# Mutating a nanobody against sporulation initiation phosphotransferase B

The target was sporulation initiation phosphotransferase B from Fervidibacillus, possibly a single domain of the full protein. The site was a largely helical surface with adjoining loops, and the binder was a 114-residue nanobody. All structures and outcomes were computational predictions, not experimental measurements.

Target sequence: MKNWEPIELLRHVRHEWLNKLQLIQSYLSVGNEKRALEIIDETIFECKQEANLSNLPFRKLSTFLLTYPFQTYPILLKYEVNGDGTADGTLDEKLFSWFQQFLKNMNEVVSIGEENELYIMMEVMNKQIRIFIHFTGLIRDSKRIEFFLKQTEDFFTIENVQFNHETLQFSLVV

Starting nanobody: QVQLVETGGGLVQPGGSLRLSCTASGFTVSKRIMTWYRQAPGKQRELVAVIEPNDDSGNYTDSVRGRFTISRDNTKNMVYLQMNSLKPEDTAVYYCNVHGSSSWGQGTQVTVSS

Predicted structure:
Amino acid sequence: MKNWEPIELLRHVRHEWLNKLQLIQSYLSVGNEKRALEIIDETIFECKQEANLSNLPFRKLSTFLLTYPFQTYPILLKYEVNGDGTADGTLDEKLFSWFQQFLKNMNEVVSIGEENELYIMMEVMNKQIRIFIHFTGLIRDSKRIEFFLKQTEDFFTIENVQFNHETLQFSLVV
Amino acid sequence: QVQLVETGGGLVQPGGSLRLSCTASGFTVSKRIMTWYRQAPGKQRELVAVIEPNDDSGNYTDSVRGRFTISRDNTKNMVYLQMNSLKPEDTAVYYCNVHGSSSWGQGTQVTVSS
Repeated sequence: MKNWEPIELLRHVRHEWLNKLQLIQSYLSVGNEKRALEIIDETIFECKQEANLSNLPFRKLSTFLLTYPFQTYPILLKYEVNGDGTADGTLDEKLFSWFQQFLKNMNEVVSIGEENELYIMMEVMNKQIRIFIHFTGLIRDSKRIEFFLKQTEDFFTIENVQFNHETLQFSLVV
Repeated sequence: QVQLVETGGGLVQPGGSLRLSCTASGFTVSKRIMTWYRQAPGKQRELVAVIEPNDDSGNYTDSVRGRFTISRDNTKNMVYLQMNSLKPEDTAVYYCNVHGSSSWGQGTQVTVSS
């Protein structure tokens, strides 16, 4: 995990906010209020998900995912955290290590310049966690991802795998 | 790694037309929100037009609506600004940009003068 200086984090957070506000301002300036409102609603939702993620007992995992957008990667990360947020905090290292390797592999096998998006939904309830993964984009090295998913079965239960050159979907039961 | 090169500016009489071109590299224009801005001497850079990903319709400020048209050519990875019925007030350096980028090209000068 990269060691962030606090001032670096603050600059990245400010930059992200300026980008969102400038986009809202642009659509208002061109009289497209519907688009401006959609961006506001999306931003509110994203902020709520960041809060939910930061409140999990997963210090390493949450920090990794929250700071992922501050680095330049070919995959755009989006996430949702649902449920009561009660989880076994001892899973933090295991989940962090898995996600670190998963995102490393995915970023290395996707086609640069394509719209690559990874959606992660975590259901965290009653000290149980289920993670839904949905990728869309273009995968150039399917065999590397197939191998990674097979190795993942040694640590987590994988369910509902759907995989081709443009999509990857599965669930982790933790 | 984002690079934007604007061309097509020039001197034109009021009522004339120009077509500006923006050559993009380092990203795919069809997947991004693309914009045109302009900056007149002594003024702040101002938004002119916005085009959405995978959408051929554009959005325009009041001062140019009906006269300017933003478009793109995905096969050439280019963005255009067709400017019709030009006025002296349109005199400016014109810039294209991709939303979220702090990288700007050199721009292209448009001068509308009798």

Both chains are numbered sequentially, without an antibody numbering scheme. The target presented a hydrophobic patch of L23, Y27 and V30, accompanied by N19, S26, N32 and R35, with G113 and E115 on a separate loop. The starting nanobody covered the patch with I33 (CDR1), L47 (framework), V50 (CDR2) and H99 (CDR3), while its E52 (CDR2) paired with target R35. Each design was made from, and compared with, the best so far, called the working design.

## 1. I33D

I33D, in CDR1, was favored by the calculation. The isoleucine had simply rested against target L23. Aspartate kept that contact, packed against and hydrogen-bonded to target Y27, and formed a salt bridge with target R35. It took over these polar roles from binder E52, while the backbone at binder positions 51 and 52 gained hydrogen bonds to Y27. Binder T28 also traded a hydrogen bond with target G113 for one with E115. A carboxylate suits a tyrosine hydroxyl beside an arginine, which plausibly explained the gain. This became the working design.

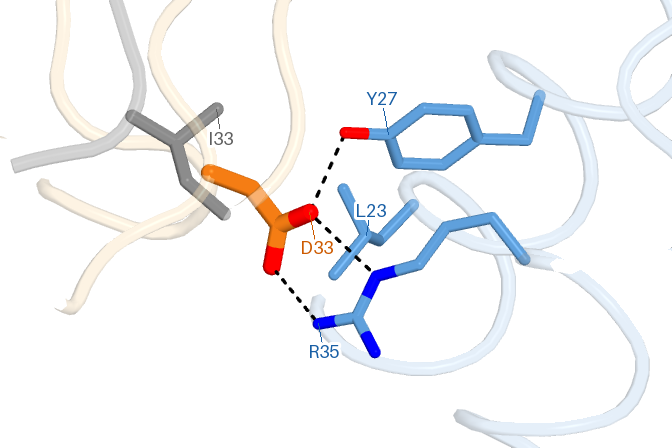
I33D beside target L23, Y27 and R35, with the old side chain gray, the new one orange and target residues blue. Dashes in these pictures mark polar contacts in a single prediction; only those that persist from model to model count as bonds in the text.

## 2. G26T+T28P+R32S+D33L

The predicted effect of G26T+T28P+R32S+D33L, all in CDR1, was strongly negative, and no reliable complex emerged. Binder T28 and R32 had both engaged target E115, whereas G26 only grazed target I112. Proline lacks threonine's hydrogen-bond donors, serine lacks arginine's charge, and leucine cannot reproduce aspartate's polar bonds. Any of these losses could have contributed.

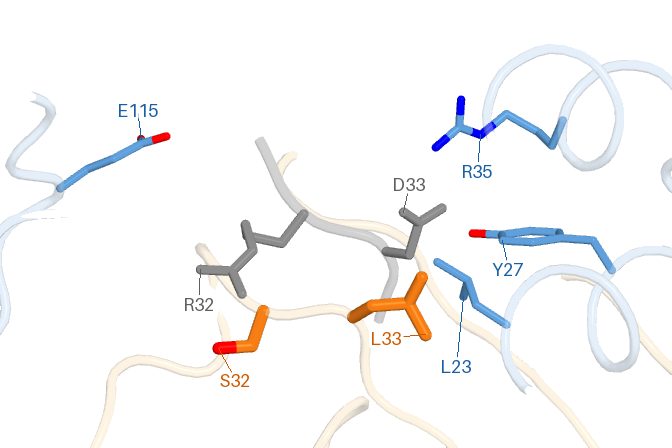
D33L and R32S with target L23, Y27, R35 and E115.

## 3. H99F

H99F, in CDR3, made no appreciable difference in silico. Histidine packed against target L23 in the working design, and phenylalanine did likewise, so either ring apparently sufficed here. H99 was retained.

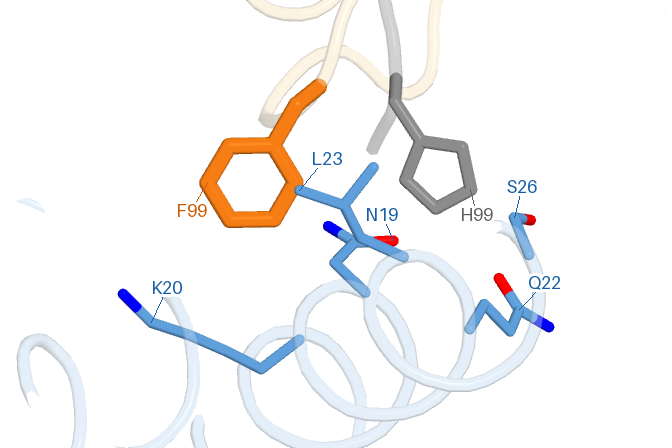
H99F among target N19, K20, Q22, L23 and S26.

## 4. D33S

D33S was heavily disfavored by the calculation, which could no longer place the nanobody with confidence. Serine is short and neutral, and was probably unable to bridge target Y27 and R35 or to cover L23.

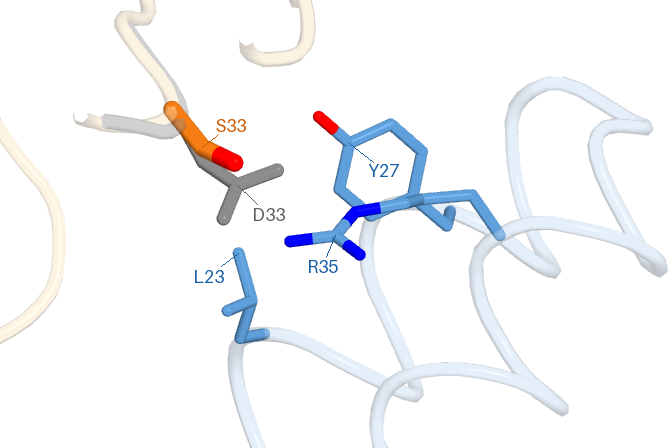
D33S laid onto the earlier design's pose, with target L23, Y27 and R35.

## 5. D33E+V50R+P53L+N59T

D33E+V50R+P53L+N59T underperformed badly in silico and gave no dependable pose. Glutamate preserved the charge at binder position 33 but lengthened its reach. In CDR2, V50 had lain against target Y27, P53 against R35, and N59 against V30 with a hydrogen bond to N32. An arginine on the hydrophobic patch, near the target's own R35, seemed a poor match, although its effect was not isolated.

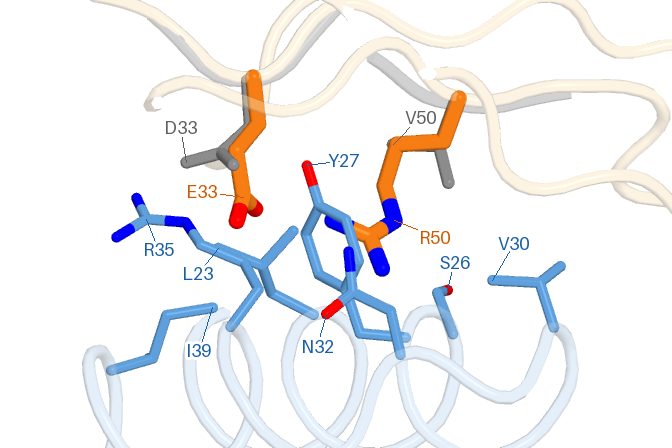
D33E and V50R laid onto the earlier design's pose, near target L23, S26, Y27, V30, N32, R35 and I39.

## 6. D33L

D33L by itself was predicted to diminish binding sharply, leaving the binding mode unresolved. Leucine branches like aspartate but offers target Y27 and R35 neither a hydrogen bond nor a charge. This mutation alone would have been enough to account for the result of design 2.

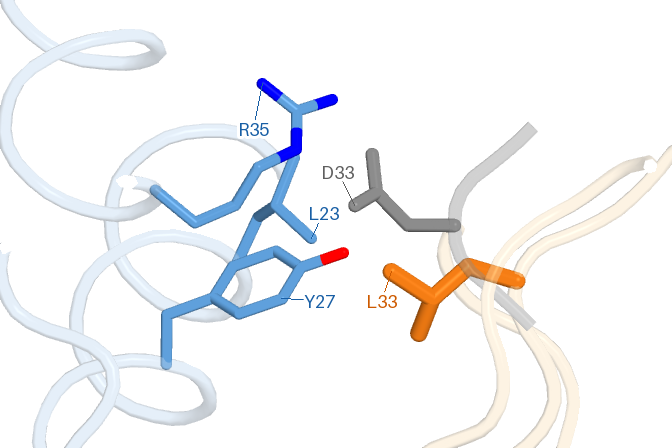
D33L next to target L23, Y27 and R35.

## 7. V50I+E52W+H99V+G100S

For V50I+E52W+H99V+G100S, spanning CDR2 and CDR3, the predicted effect was large and negative. Some contacts grew: I50 added target S26, and V99 added packing and a backbone hydrogen bond with target N19. S100, like the glycine, hardly reached N19.

Tryptophan at binder position 52 lay against target K34, R35 and E38. It removed a like-charge approach to E38, but gave up glutamate's contacts with Y27 and its hydrogen bond to target N32. Binder I51 lost its backbone bond to Y27, and P53 lost contact with R35. The bulky indole may have dislodged CDR2, though the mutations could not be separated.

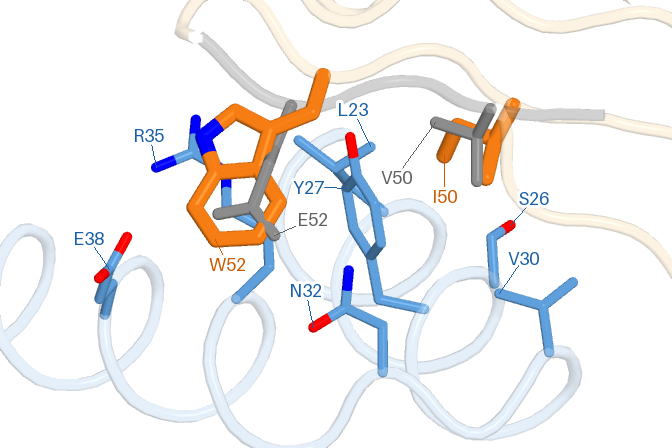
E52W and V50I with target L23, S26, Y27, V30, N32, R35 and E38.

## 8. R32N

With R32N, in CDR1, predicted binding was essentially unchanged. Arginine's salt bridge to target E115 disappeared, and asparagine found no lasting partner. That ion pair seemed to contribute little, as is common for charges exposed to water. The working design kept its arginine.

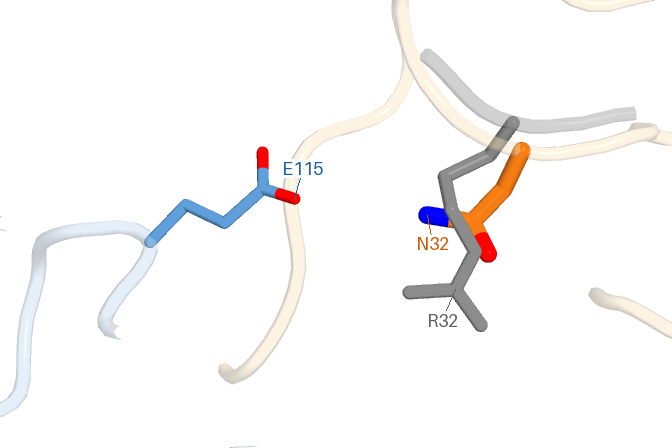
R32N opposite target E115.

## 9. D33I+D55S+D56G+H99F

The calculation strongly disfavored D33I+D55S+D56G+H99F and found no convincing pose. Binder D55 and D56, in CDR2, had made no persistent target contact, and D33I removed the polar bonds to target Y27 and R35. Yet I33 had docked in the starting design, and F99 had been tolerated alone, so the contacts did not fully explain the result. Altered loop shape or the loss of three negative charges may have mattered.

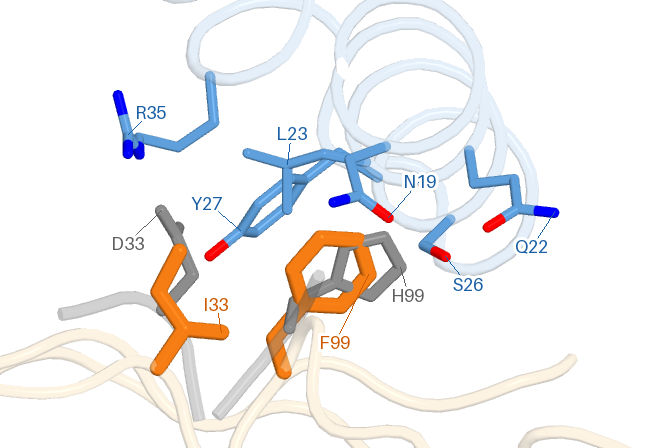
H99F and D33I with target N19, Q22, L23, S26, Y27 and R35.

## 10. N59R

N59R, in CDR2, underperformed in silico. Arginine still packed against target V30 but lost the hydrogen bond to target N32. A compact amide appeared to fit that partner better than a long, charged side chain.

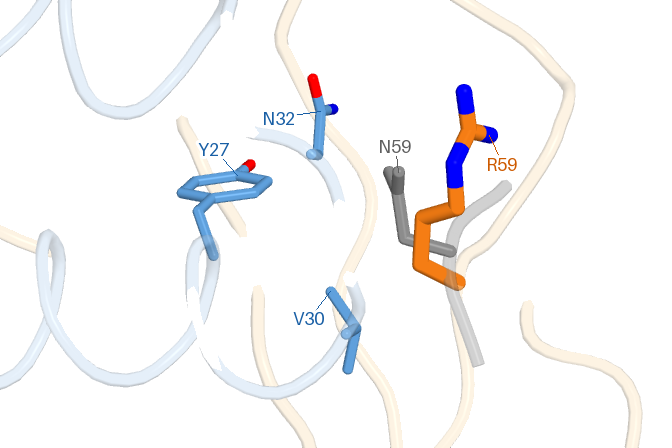
N59R near target Y27, V30 and N32.

## 11. D33N

D33N was predicted to diminish binding substantially. Asparagine retained only the contact with target L23, and the nanobody shifted. Binder E52 recovered its side-chain bonds to target Y27 and R35, and framework R65 bonded to the backbone of target V30, while the backbone bonds gained in design 1 vanished. Because the two side chains are nearly the same shape, that arrangement probably depended on aspartate's charge.

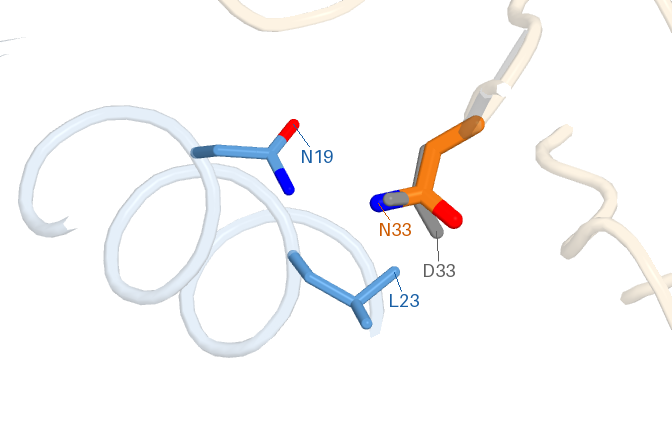
D33N with the old binder laid onto the new pose, beside target N19 and L23.

## 12. S30R+R32K+D33I+V50I

S30R+R32K+D33I+V50I outperformed the working design in silico. In CDR1, R30 just brushed target E115, K32 preserved the salt bridge to it, and I33 touched only target L23. The backbone bonds from design 1 were lost, and binder E52 and R65 resumed their original polar contacts. In CDR2, I50 covered target S26, Y27 and V30, where valine had reached only Y27.

Aspartate at 33 was therefore dispensable in this combination, with E52 serving Y27 and R35. Fuller hydrophobic coverage by I50 was a plausible source of the gain, but no mutation could be credited individually. This became the working design.

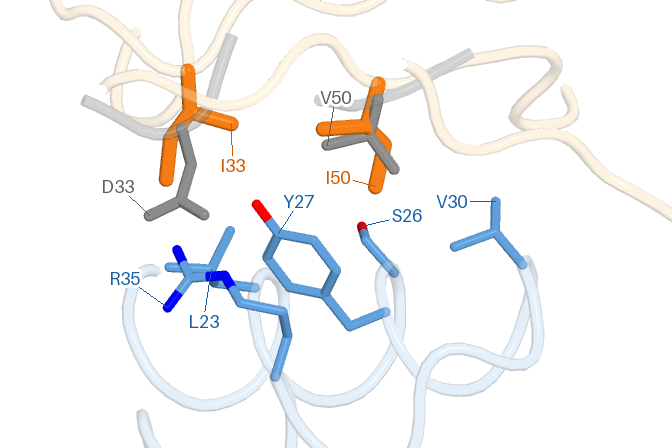
D33I and V50I against target L23, S26, Y27, V30 and R35.

## 13. I50G+E52Y+N59M+H99F

I50G+E52Y+N59M+H99F had a severely negative predicted effect, with no trustworthy docking. Glycine removed the side chain covering target Y27 and V30, and tyrosine removed the charge facing R35. Methionine and phenylalanine could not replace the hydrogen bonds to target N32 and the N19 backbone, respectively. Too much changed at once to apportion the loss.

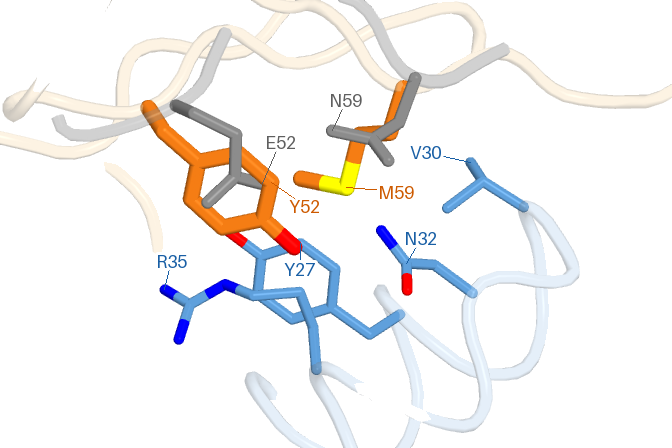
E52Y and N59M laid onto the earlier design's pose, with target Y27, V30, N32 and R35.

## 14. K32R+I33L+E52D+P53S

K32R+I33L+E52D+P53S fell far behind the working design in silico. Binder R32 did not maintain lysine's salt bridge to target E115, while L33 added contact with target Y27. The shorter D52 kept the hydrogen bond to Y27 and the salt bridge to R35, but no longer packed on the tyrosine. Position 53 remained marginal. These modest changes did not readily explain so large a drop.

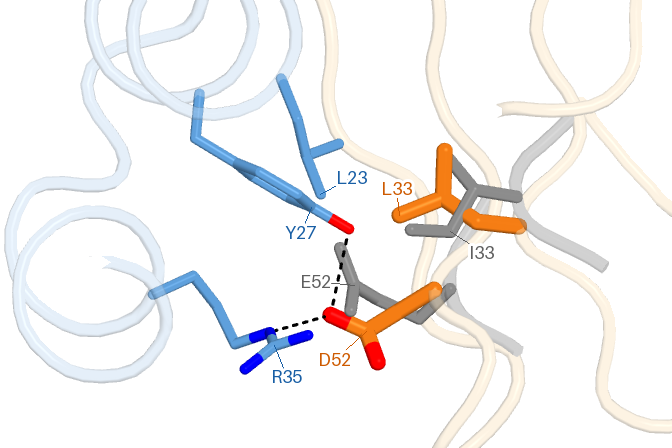
E52D and I33L with target L23, Y27 and R35.

## 15. I33L

On its own, I33L was disfavored by the calculation, though less severely than design 14. Leucine touched target Y27 as well as L23, and binder K32 lost its salt bridge to target E115. Since a similar loss had been harmless in design 8, the different branching may have mattered more, perhaps by nudging CDR1.

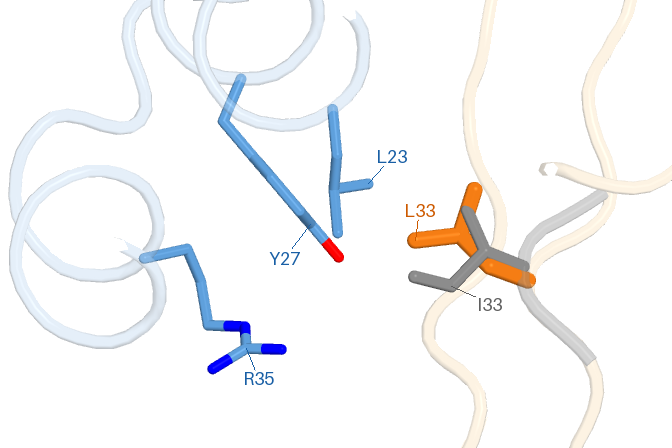
I33L beside target L23, Y27 and R35.

## 16. H99M

H99M, in CDR3, was predicted to diminish binding. In this working design, histidine packed on target N19 and L23 and hydrogen-bonded to the N19 backbone. Methionine kept L23 and gained S26 but abandoned N19. Binder K31 picked up contact with target E115 as K32 lost its salt bridge. The missing N19 bond was a likely cost, consistent with H99F being neutral when that bond was absent.

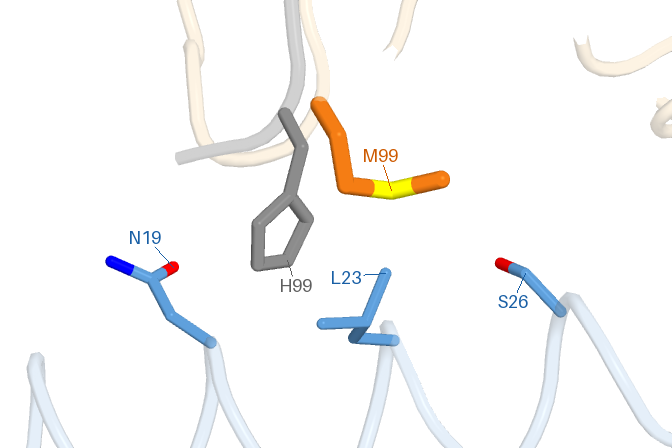
H99M with target N19, L23 and S26.

## What the target wants from a binder

Design 12 was the best overall. It differed from the start by S30R+R32K+V50I and far outperformed it in silico, with a moderately confident predicted interface.

Final nanobody: QVQLVETGGGLVQPGGSLRLSCTASGFTVRKKIMTWYRQAPGKQRELVAIIEPNDDSGNYTDSVRGRFTISRDNTKNMVYLQMNSLKPEDTAVYYCNVHGSSSWGQGTQVTVSS

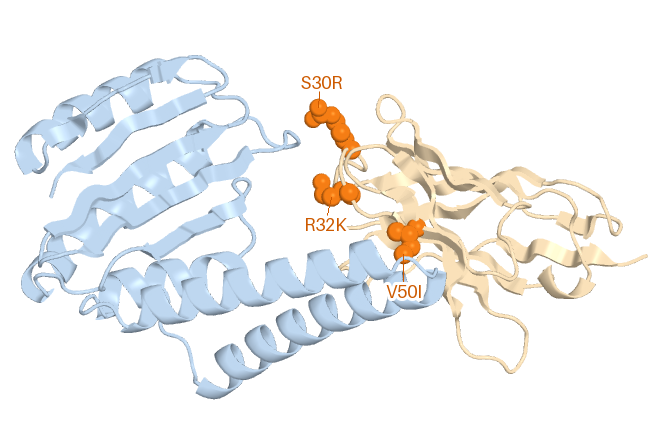
The final complex, target pale blue and binder pale orange, with side chains that differ from the start as orange spheres.

The predictions favored hydrophobic cover for target L23, Y27 and V30, supplied by binder I33, L47 and I50, together with a carboxylate facing target Y27 and R35. Binder E52 provided that carboxylate in the final design, and D33 did so in the alternative arrangement. At the edges, they favored asparagine at binder 59 for target N32 and histidine at 99 for the N19 backbone, while framework R65 bonded to the V30 backbone. Lysine at binder 32 complemented target E115, though this pairing appeared secondary.

The calculations argued against leucine, serine or asparagine at binder 33, arginine at 59 and methionine at 99. Combinations that replaced E52, or put glycine or arginine at 50, also fared poorly, although those mutations were never tested alone.